# Nanobody substitutions against a Bacillaceae SHSP domain protein

The target was an SHSP domain-containing protein from Bacillaceae.

Target sequence: MPLIPQEPTRPFDTIRREMERFFDPANWSFFQSQVLQTDVYETDTEVVVECAIPGVKKKEDIRIHLDGQQLTIQAVIQRHHTVEHENRRFHREERYYGQFQRTITLPHPVEEEGIKASYRNGILEVRMKKSAPVAKNRIDIDFH

Starting nanobody (numbered sequentially, like the target): EVQLVESGGGLVQAGGSLRLSCVASGITVSEGVLAWYRQPPGNERDWVATIYKDGTNYADSVKGRFTVSRDNAKNTLYLQMNSLEPEDTATYYCWDFWEQIWGQGTLVTVSS

Predicted starting complex, target first:
């Protein structure tokens, strides 16, 4: 009678570590959505995107592009090493660094003027004024 | 218009060295986040290295053998490849993160 499972599978962390070795974070679309976690909400007059980007040190390391209703956020998170190195012995090293990008489809058309972006406490906030929605085409039916 | 043009590929014997160039236009290499990728024949494209303003990351398979550098005056990214092995045979691509563009590639063949 078996008392324990007989064949261990590869640990989940081992599979993840192998993927990190072969792929730069920019090519991990699956993982990029987990790093750039994003909330999108709207008010009567605005669409607001809040994106968690911990560890950005300089404002030029975040870029925001709007193309129609597609909002693209790009970020670079650099691992800081001081010029004075401690001999560090890591027991766990899970923080992300590198390049990250995410494109979000907005729930409403927005004006390109007056967009306000701020980065505070590791959260990027992008506020956009709503514009008139694109008119839907009706399909006419000839009825006789 | 942003363009990346790779050159310097060719046939080289195992143990040899080769330097690839990626000339950029429409972007400034000193301000960029640029990468080298390679695609072995019949395989998927693999990440090789990425240069940031503050440092460079390398894939484990090339660490210690490959070096990325920039020449800001020529707006050019380099990949110095030393101690080449047959498994380094691939088409090598330059890539820019901010503009999300690829070069057209340069073929490196390492013979035994």
């Amino acid at each position: 009678m078996p008392l324990i499972p007989q064949e261990p599978t590869r640990p989940f962390d081992t599979i993840r570590r192998e993927m990190e070795r072969f792929f730069d974070p920019a090519n991990w679309s699956f993982f990029q959505s987990q790093v750039l976690q994003t909330d999108v909400y709207e008010t009567d007059t605005e669409v607001v995107v809040e994106c968690a980007i911990p560890g950005v040190k300089k404002k030029e390391d975040i870029r925001i592009h709007l193309d129609g209703q597609q909002l693209t956020i790009q970020a670079v998170i650099q691992r800081h090493h001081t010029v004075e190195h401690e001999n560090r012995r890591f027991h766990r090293e899970e923080r992300y660094y590198g390049q990250f990008q995410r494109t979000i489809t907005l729930p409403h058309p927005v004006e390109e003027e007056g967009i306000k972006a701020s980065y505070r406490n590791g959260i990027l906030e992008v506020r956009m004024k709503k514009s008139a929605p694109v008119a839907k085409n009706r399909i006419d039916i000839d009825f006789h | 218009e942003v363009q990346l043009v790779e050159s310097g590929g060719g046939l080289v014997q195992a143990g040899g060295s080769l330097r690839l160039s990626c000339v950029a236009s429409g972007i400034t290499v000193s301000e960029g986040v640029l990468a080298w990728y390679r695609q072995p024949p019949g395989n998927e494209r693999d990440w090789v290295a990425t240069i940031y303003k503050d440092g460079t990351n390398y894939a484990d398979s090339v660490k210690g053998r490959f070096t990325v550098s920039r020449d800001n005056a020529k707006n050019t990214l380099y990949l110095q490849m030393n101690s080449l092995e047959p498994e380094d045979t691939a088409t090598y691509y330059c890539w820019d993160f901010w503009e999300q563009i690829w070069g057209q590639g340069t073929l490196v063949t390492v013979s035994s």

All structures and binding outcomes here were computed rather than measured.

## CDR2 and CDR3 at the target's strands

Bearing leucine in place of Tyr52, the binder was predicted to bind about as strongly as before. This CDR2 tyrosine had rested against the target's Val76 and hydrogen-bonded to Gln99, whereas leucine met Gly98 in a shifted pose. New contacts elsewhere may have offset the loss. The starting design remained the running best.

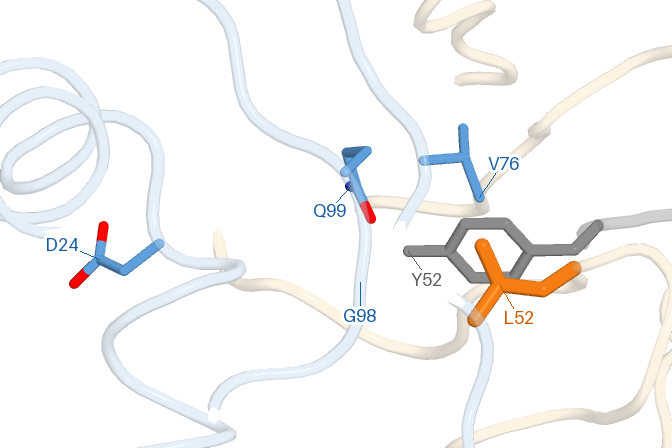
Leucine in place of Tyr52 near the target's Val76, Gly98 and Gln99, with the old side chain gray, the new one orange and target residues blue. Throughout, dashed lines are the polar contacts of just the one model drawn; a bond that most other predictions lack is treated as absent in the text.

In silico, tyrosine in place of Asn57 together with leucine in place of Phe97 lowered affinity. In CDR2, Asn57 had only grazed the target's Tyr97. In CDR3, Phe97 had lain against the target's Gln74, Val76, Gln99, Phe100 and Gln101, with a backbone hydrogen bond to Gln74. The mutant could not be placed reliably, and the two effects could not be separated.

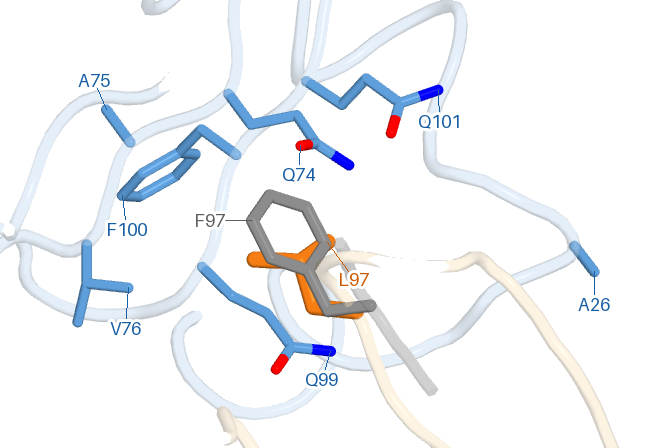
Leucine in place of Phe97, with the target's Gln74, Val76 and Phe100.

Once isoleucine was put in place of Phe97, the modelled interaction was severely undermined. No dependable binding mode emerged, suggesting that a branched hydrophobic group could not substitute for a flat ring on these strands.

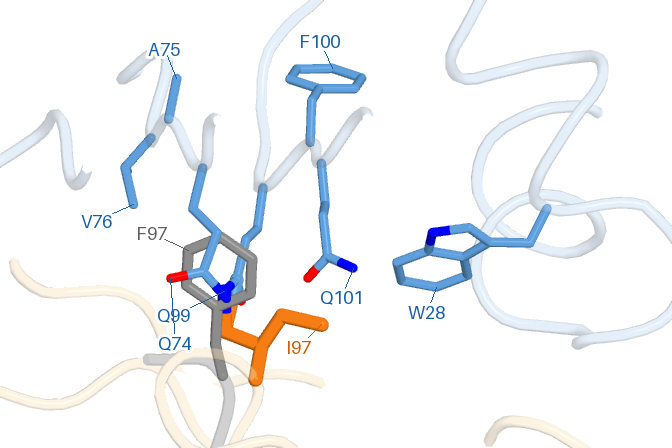
Isoleucine in place of Phe97, with the target's Gln74, Val76 and Gln99.

For phenylalanine in place of Tyr52, the binding outlook was likely neutral. The pose shifted, and the ring kept the target's Val76 and reached Gly98 while losing the hydrogen bond to Gln99. That bond appeared dispensable, and the running best stayed unchanged.

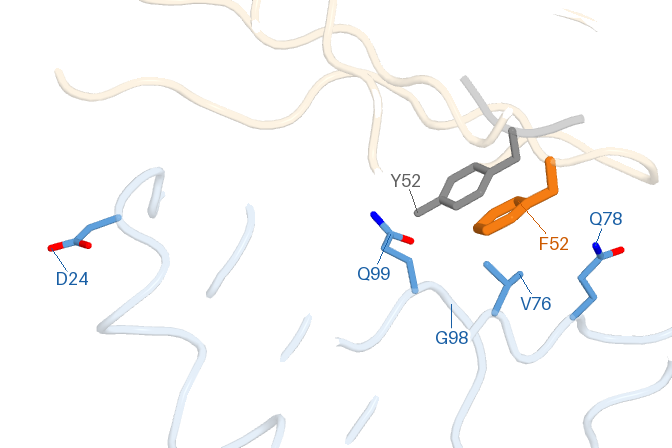
Phenylalanine in place of Tyr52, with the target's Val76, Gly98 and Gln99.

Bearing glycine in place of Phe97, the binder was predicted to bind far less strongly, and its position became uncertain. Glycine removes the side chain and loosens the backbone, either of which could have cost the grip around the target's Gln74.

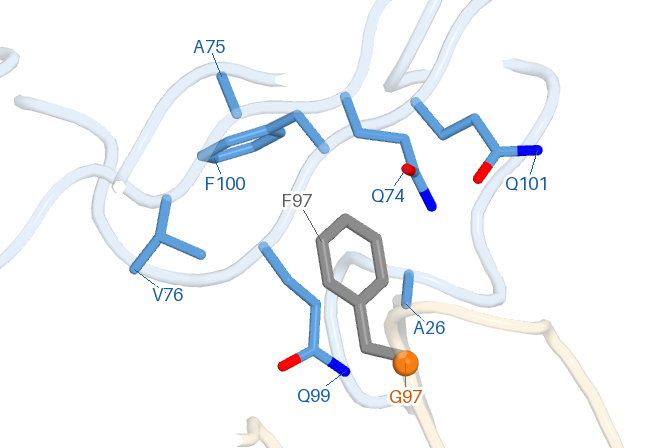
Glycine in place of Phe97, overlaid on the earlier pose beside the target's Gln74 and Val76.

In silico, tyrosine in place of Phe97 sharply lowered affinity. One added hydroxyl left the complex without a trustworthy arrangement. The site perhaps lacked room for it, or a partner to compensate for burying it.

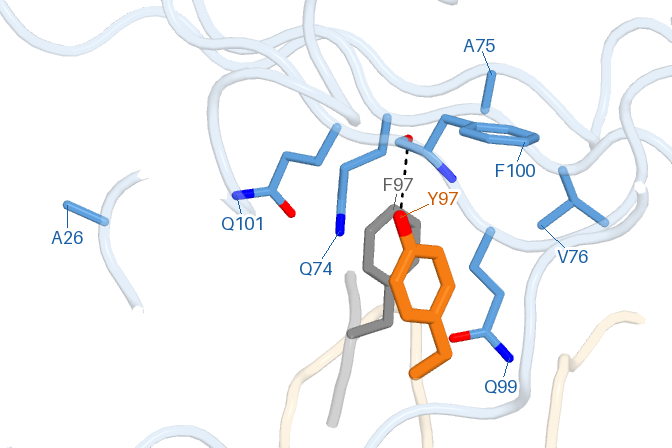
Tyrosine in place of Phe97, with the target's Gln74, Phe100 and Gln101.

## CDR1 and its neighbouring loops

Once phenylalanine was put in place of Val33, the predicted interaction was strengthened. This CDR1 valine had hardly reached the target's Val76 and Gln99, but the larger ring sat against both, plausibly filling a gap. The pose shifted, and the binder's Tyr52 traded its bond to the target's Gln99 for one to Asp61, also gaining contact with Gln78. This mutant became the running best.

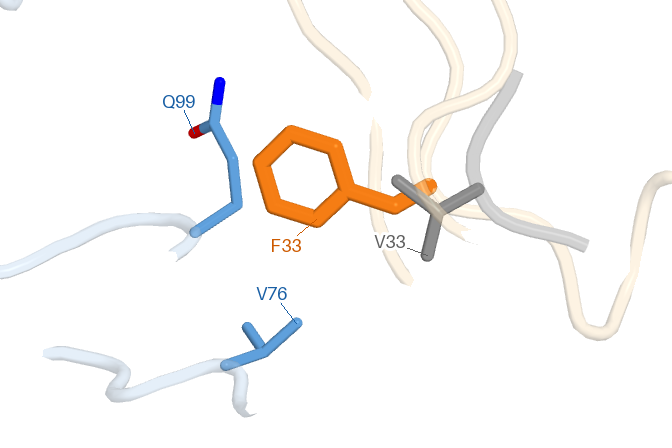
Phenylalanine in place of Val33, with the target's Val76 and Gln99.

For tyrosine in place of Phe97, now alongside Phe33, the binding outlook was likely very negative. The original ring's strand contacts again gave way to an unresolved pose, so the shift had apparently not made the hydroxyl acceptable.

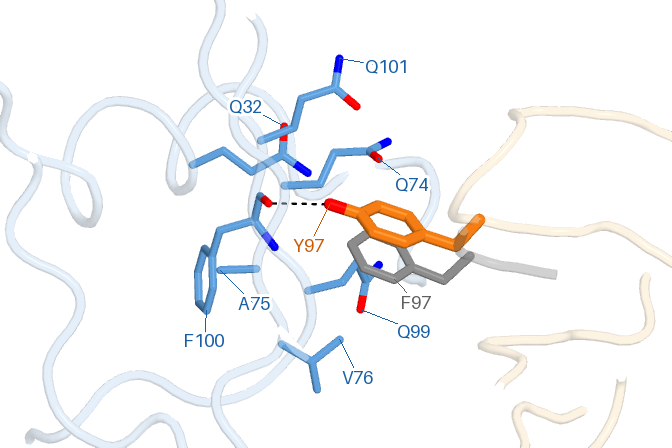
Tyrosine in place of Phe97, with the target's Gln74, Val76 and Gln99.

Bearing leucine in place of Tyr52 and tryptophan in place of Phe97, the binder was expected to bind much more weakly. Leucine could not supply tyrosine's hydrogen bond to the target's Asp61, and tryptophan added bulk at the strands. With no credible pose, neither could be singled out.

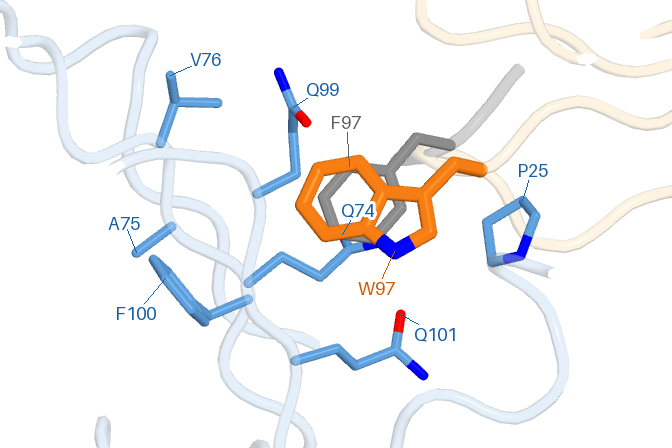
Tryptophan in place of Phe97, with the target's Gln74, Val76 and Phe100.

## The binder's face from Trp28 to Gln78 of the target

In silico, tyrosine in place of Asn57, this time alone, raised affinity. Asparagine had held no consistent contact, and tyrosine merely brushed the target's Gln78, Arg79 and His81. However, the pose shifted so that the binder's Tyr37, Trp95 and Trp102 all met the target's Trp28. The benefit may therefore have come indirectly, through this aromatic cluster. Tyr57 joined Phe33 in the running best.

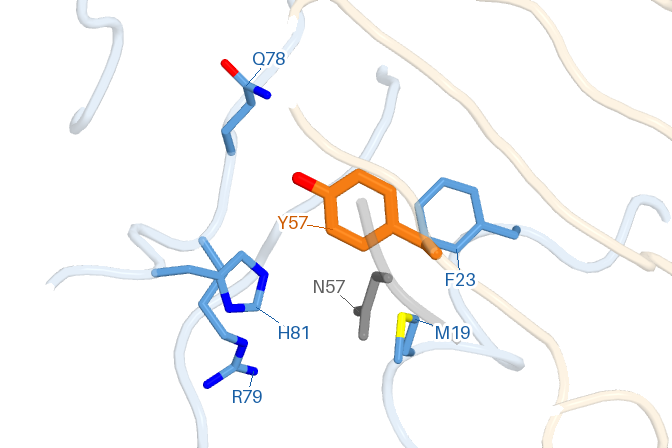
Tyrosine in place of Asn57, with the target's Gln78, Arg79 and His81.

Once tryptophan alone was put in place of Phe97, the computed interaction was badly undermined. The larger ring touched the target's Gln74, Ala75, Gln99 and Phe100, but lost Val76, Gln101 and the backbone bond to Gln74. The binder also moved, pulling its Tyr37 and Trp95 off the target's Trp28. Tryptophan seemed too large for this site.

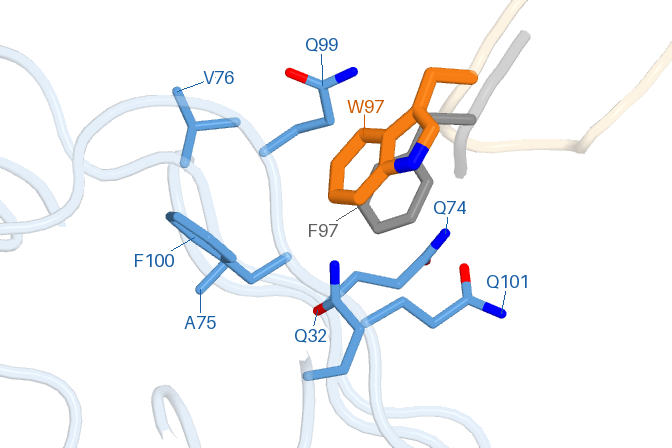
Tryptophan in place of Phe97, with the target's Gln74, Ala75 and Phe100.

For glutamine in place of Tyr52, the binding outlook was likely strongly negative. Tyrosine had hydrogen-bonded to the target's Asp61 and lain against Val76 and Gln78, whereas glutamine only skimmed the latter two. The binder's Lys53 also lost its salt bridges to the target's Glu60 and Asp61. Polarity without the ring's shape and reach appeared insufficient.

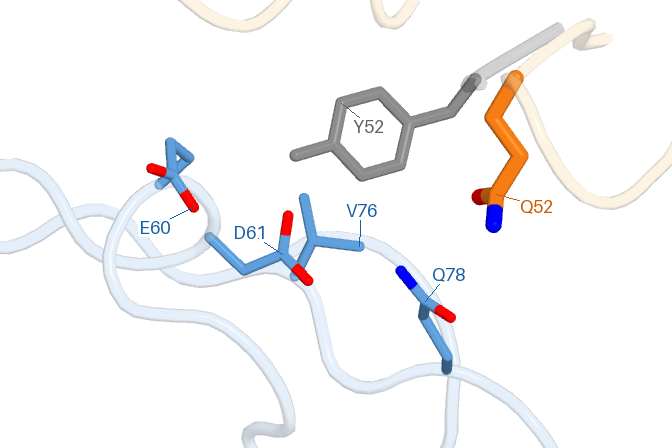
Glutamine in place of Tyr52, with the target's Asp61, Val76 and Gln78.

Bearing glycine in place of Trp98, the binder was predicted to bind far more weakly and had no reliable placement. This CDR3 tryptophan had covered the target's Asp61, Arg63, Gln74 and Val76, and formed a backbone hydrogen bond to Gln74. It probably served as a second anchor beside the binder's Phe97.

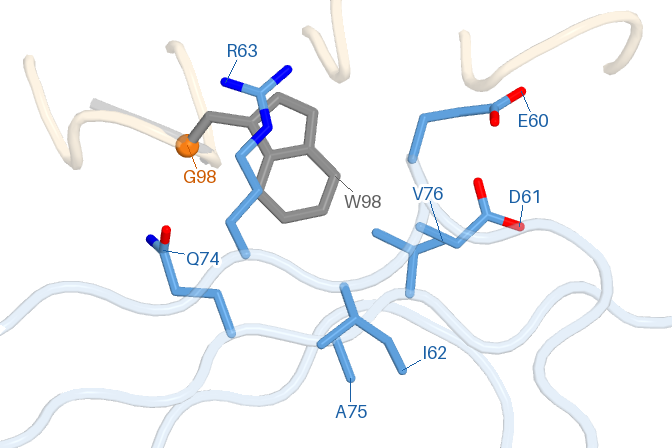
Glycine in place of Trp98, overlaid on the earlier pose beside the target's Asp61, Arg63 and Gln74.

In silico, tryptophan in place of Tyr52 greatly lowered affinity. It still touched the target's Asp61, Val76 and Gln78, but the hydrogen bond to Asp61 disappeared, and the binder's Lys53 came near the target's like-charged Lys58. In this pose, tyrosine's ring and hydroxyl seemed to matter together.

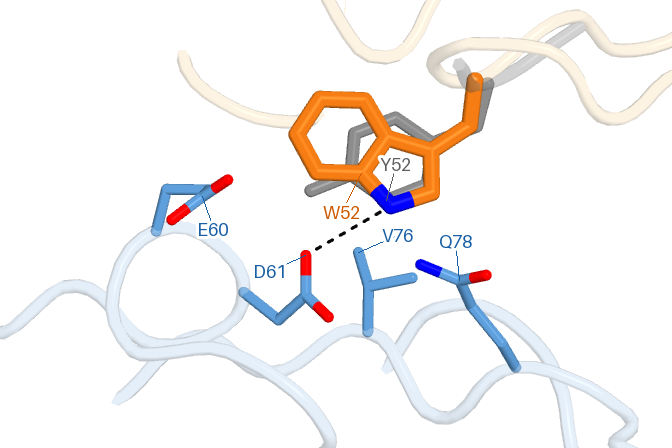
Tryptophan in place of Tyr52, with the target's Asp61, Val76 and Gln78.

## The edges of the interface

Once serine was put in place of Gly32 and tyrosine in place of Lys53, the predicted interaction was strengthened. Neither residue at CDR1 position 32 made lasting contact. At CDR2 position 53, salt bridges to the target's Glu60 and Asp61 gave way to a ring against Lys58, and the binder's Tyr57 gained contact with the target's Phe23. Exposed salt bridges often contribute little, and serine might have steadied its loop, but neither substitution was tested alone. Both entered the running best.

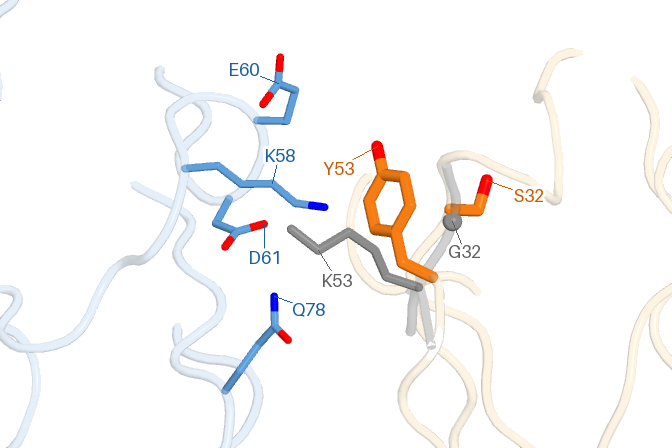
Tyrosine in place of Lys53 and serine in place of Gly32, with the target's Lys58, Glu60 and Asp61.

For lysine in place of Tyr53 with glutamate in place of Tyr57, the binding outlook was likely very negative. Tyr53 had leaned on the target's Lys58, and Tyr57 on the target's Phe23 and Tyr97. With charges replacing both rings, no convincing pose remained. Earlier designs had accommodated Lys53, casting suspicion on glutamate beside an aromatic patch, though its effect was not isolated.

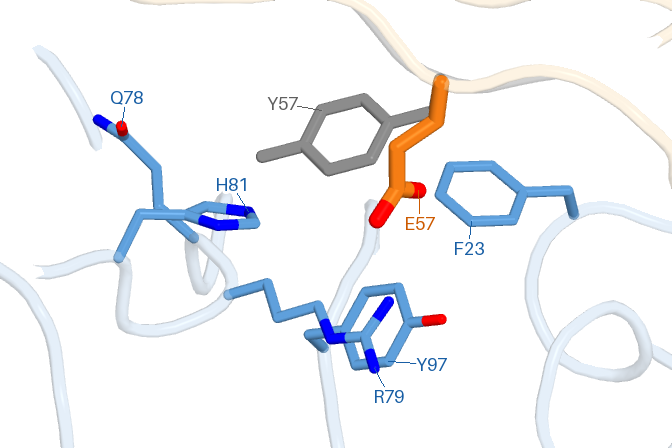
Glutamate in place of Tyr57, overlaid on the earlier pose beside the target's Phe23 and Tyr97.

Bearing leucine in place of Gln100, the binder was predicted to bind less strongly. This CDR3 position still touched the target's Gln101 but could no longer hydrogen-bond to it. The binder's Phe33 gained the target's Phe23, while its Tyr57 lost both Phe23 and Tyr97. The amide probably suited its polar partner better, and the running best retained it.

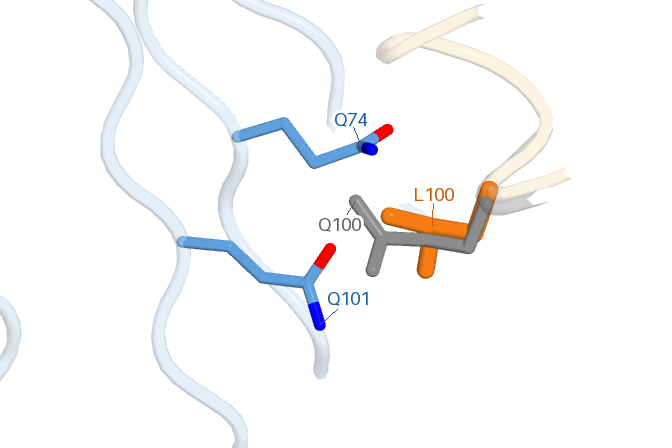
Leucine in place of Gln100, with the target's Gln74 and Gln101.

## The complete interface

The best design overall carried Ser32, Phe33, Tyr53 and Tyr57. Its interface was confidently modelled, and it was predicted to bind far better than the starting nanobody.

Final sequence: EVQLVESGGGLVQAGGSLRLSCVASGITVSESFLAWYRQPPGNERDWVATIYYDGTYYADSVKGRFTVSRDNAKNTLYLQMNSLEPEDTATYYCWDFWEQIWGQGTLVTVSS

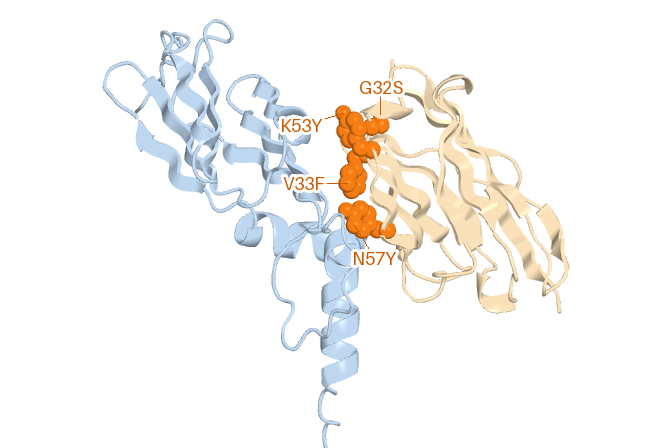
The final complex, with the target pale blue, the binder pale orange and side chains differing from the start as orange spheres.

The predictions favored an aromatic core on the target's strands: binder Phe97 and Trp98 around the target's Gln74 and Val76, both with backbone bonds to Gln74, and binder Phe33 against the target's Val76 and Gln99. With Phe33 present, position 52 did best as tyrosine, bonded to the target's Asp61. Position 100 favored glutamine, bonded to the target's Gln101.

Around that core, the models favored tyrosine at 57, by the target's Phe23 and Tyr97, and tyrosine at 53, by its Lys58, the latter tested only with Ser32. The binder's Tyr37, Trp47, Trp95 and Trp102 covered the target's Phe23 and Trp28, although none was varied.

The predictions argued against every replacement tried for Phe97, even close aromatic relatives. They also disfavored glycine at 98, glutamine or tryptophan at 52, leucine at 100, and the charged pair at 53 and 57.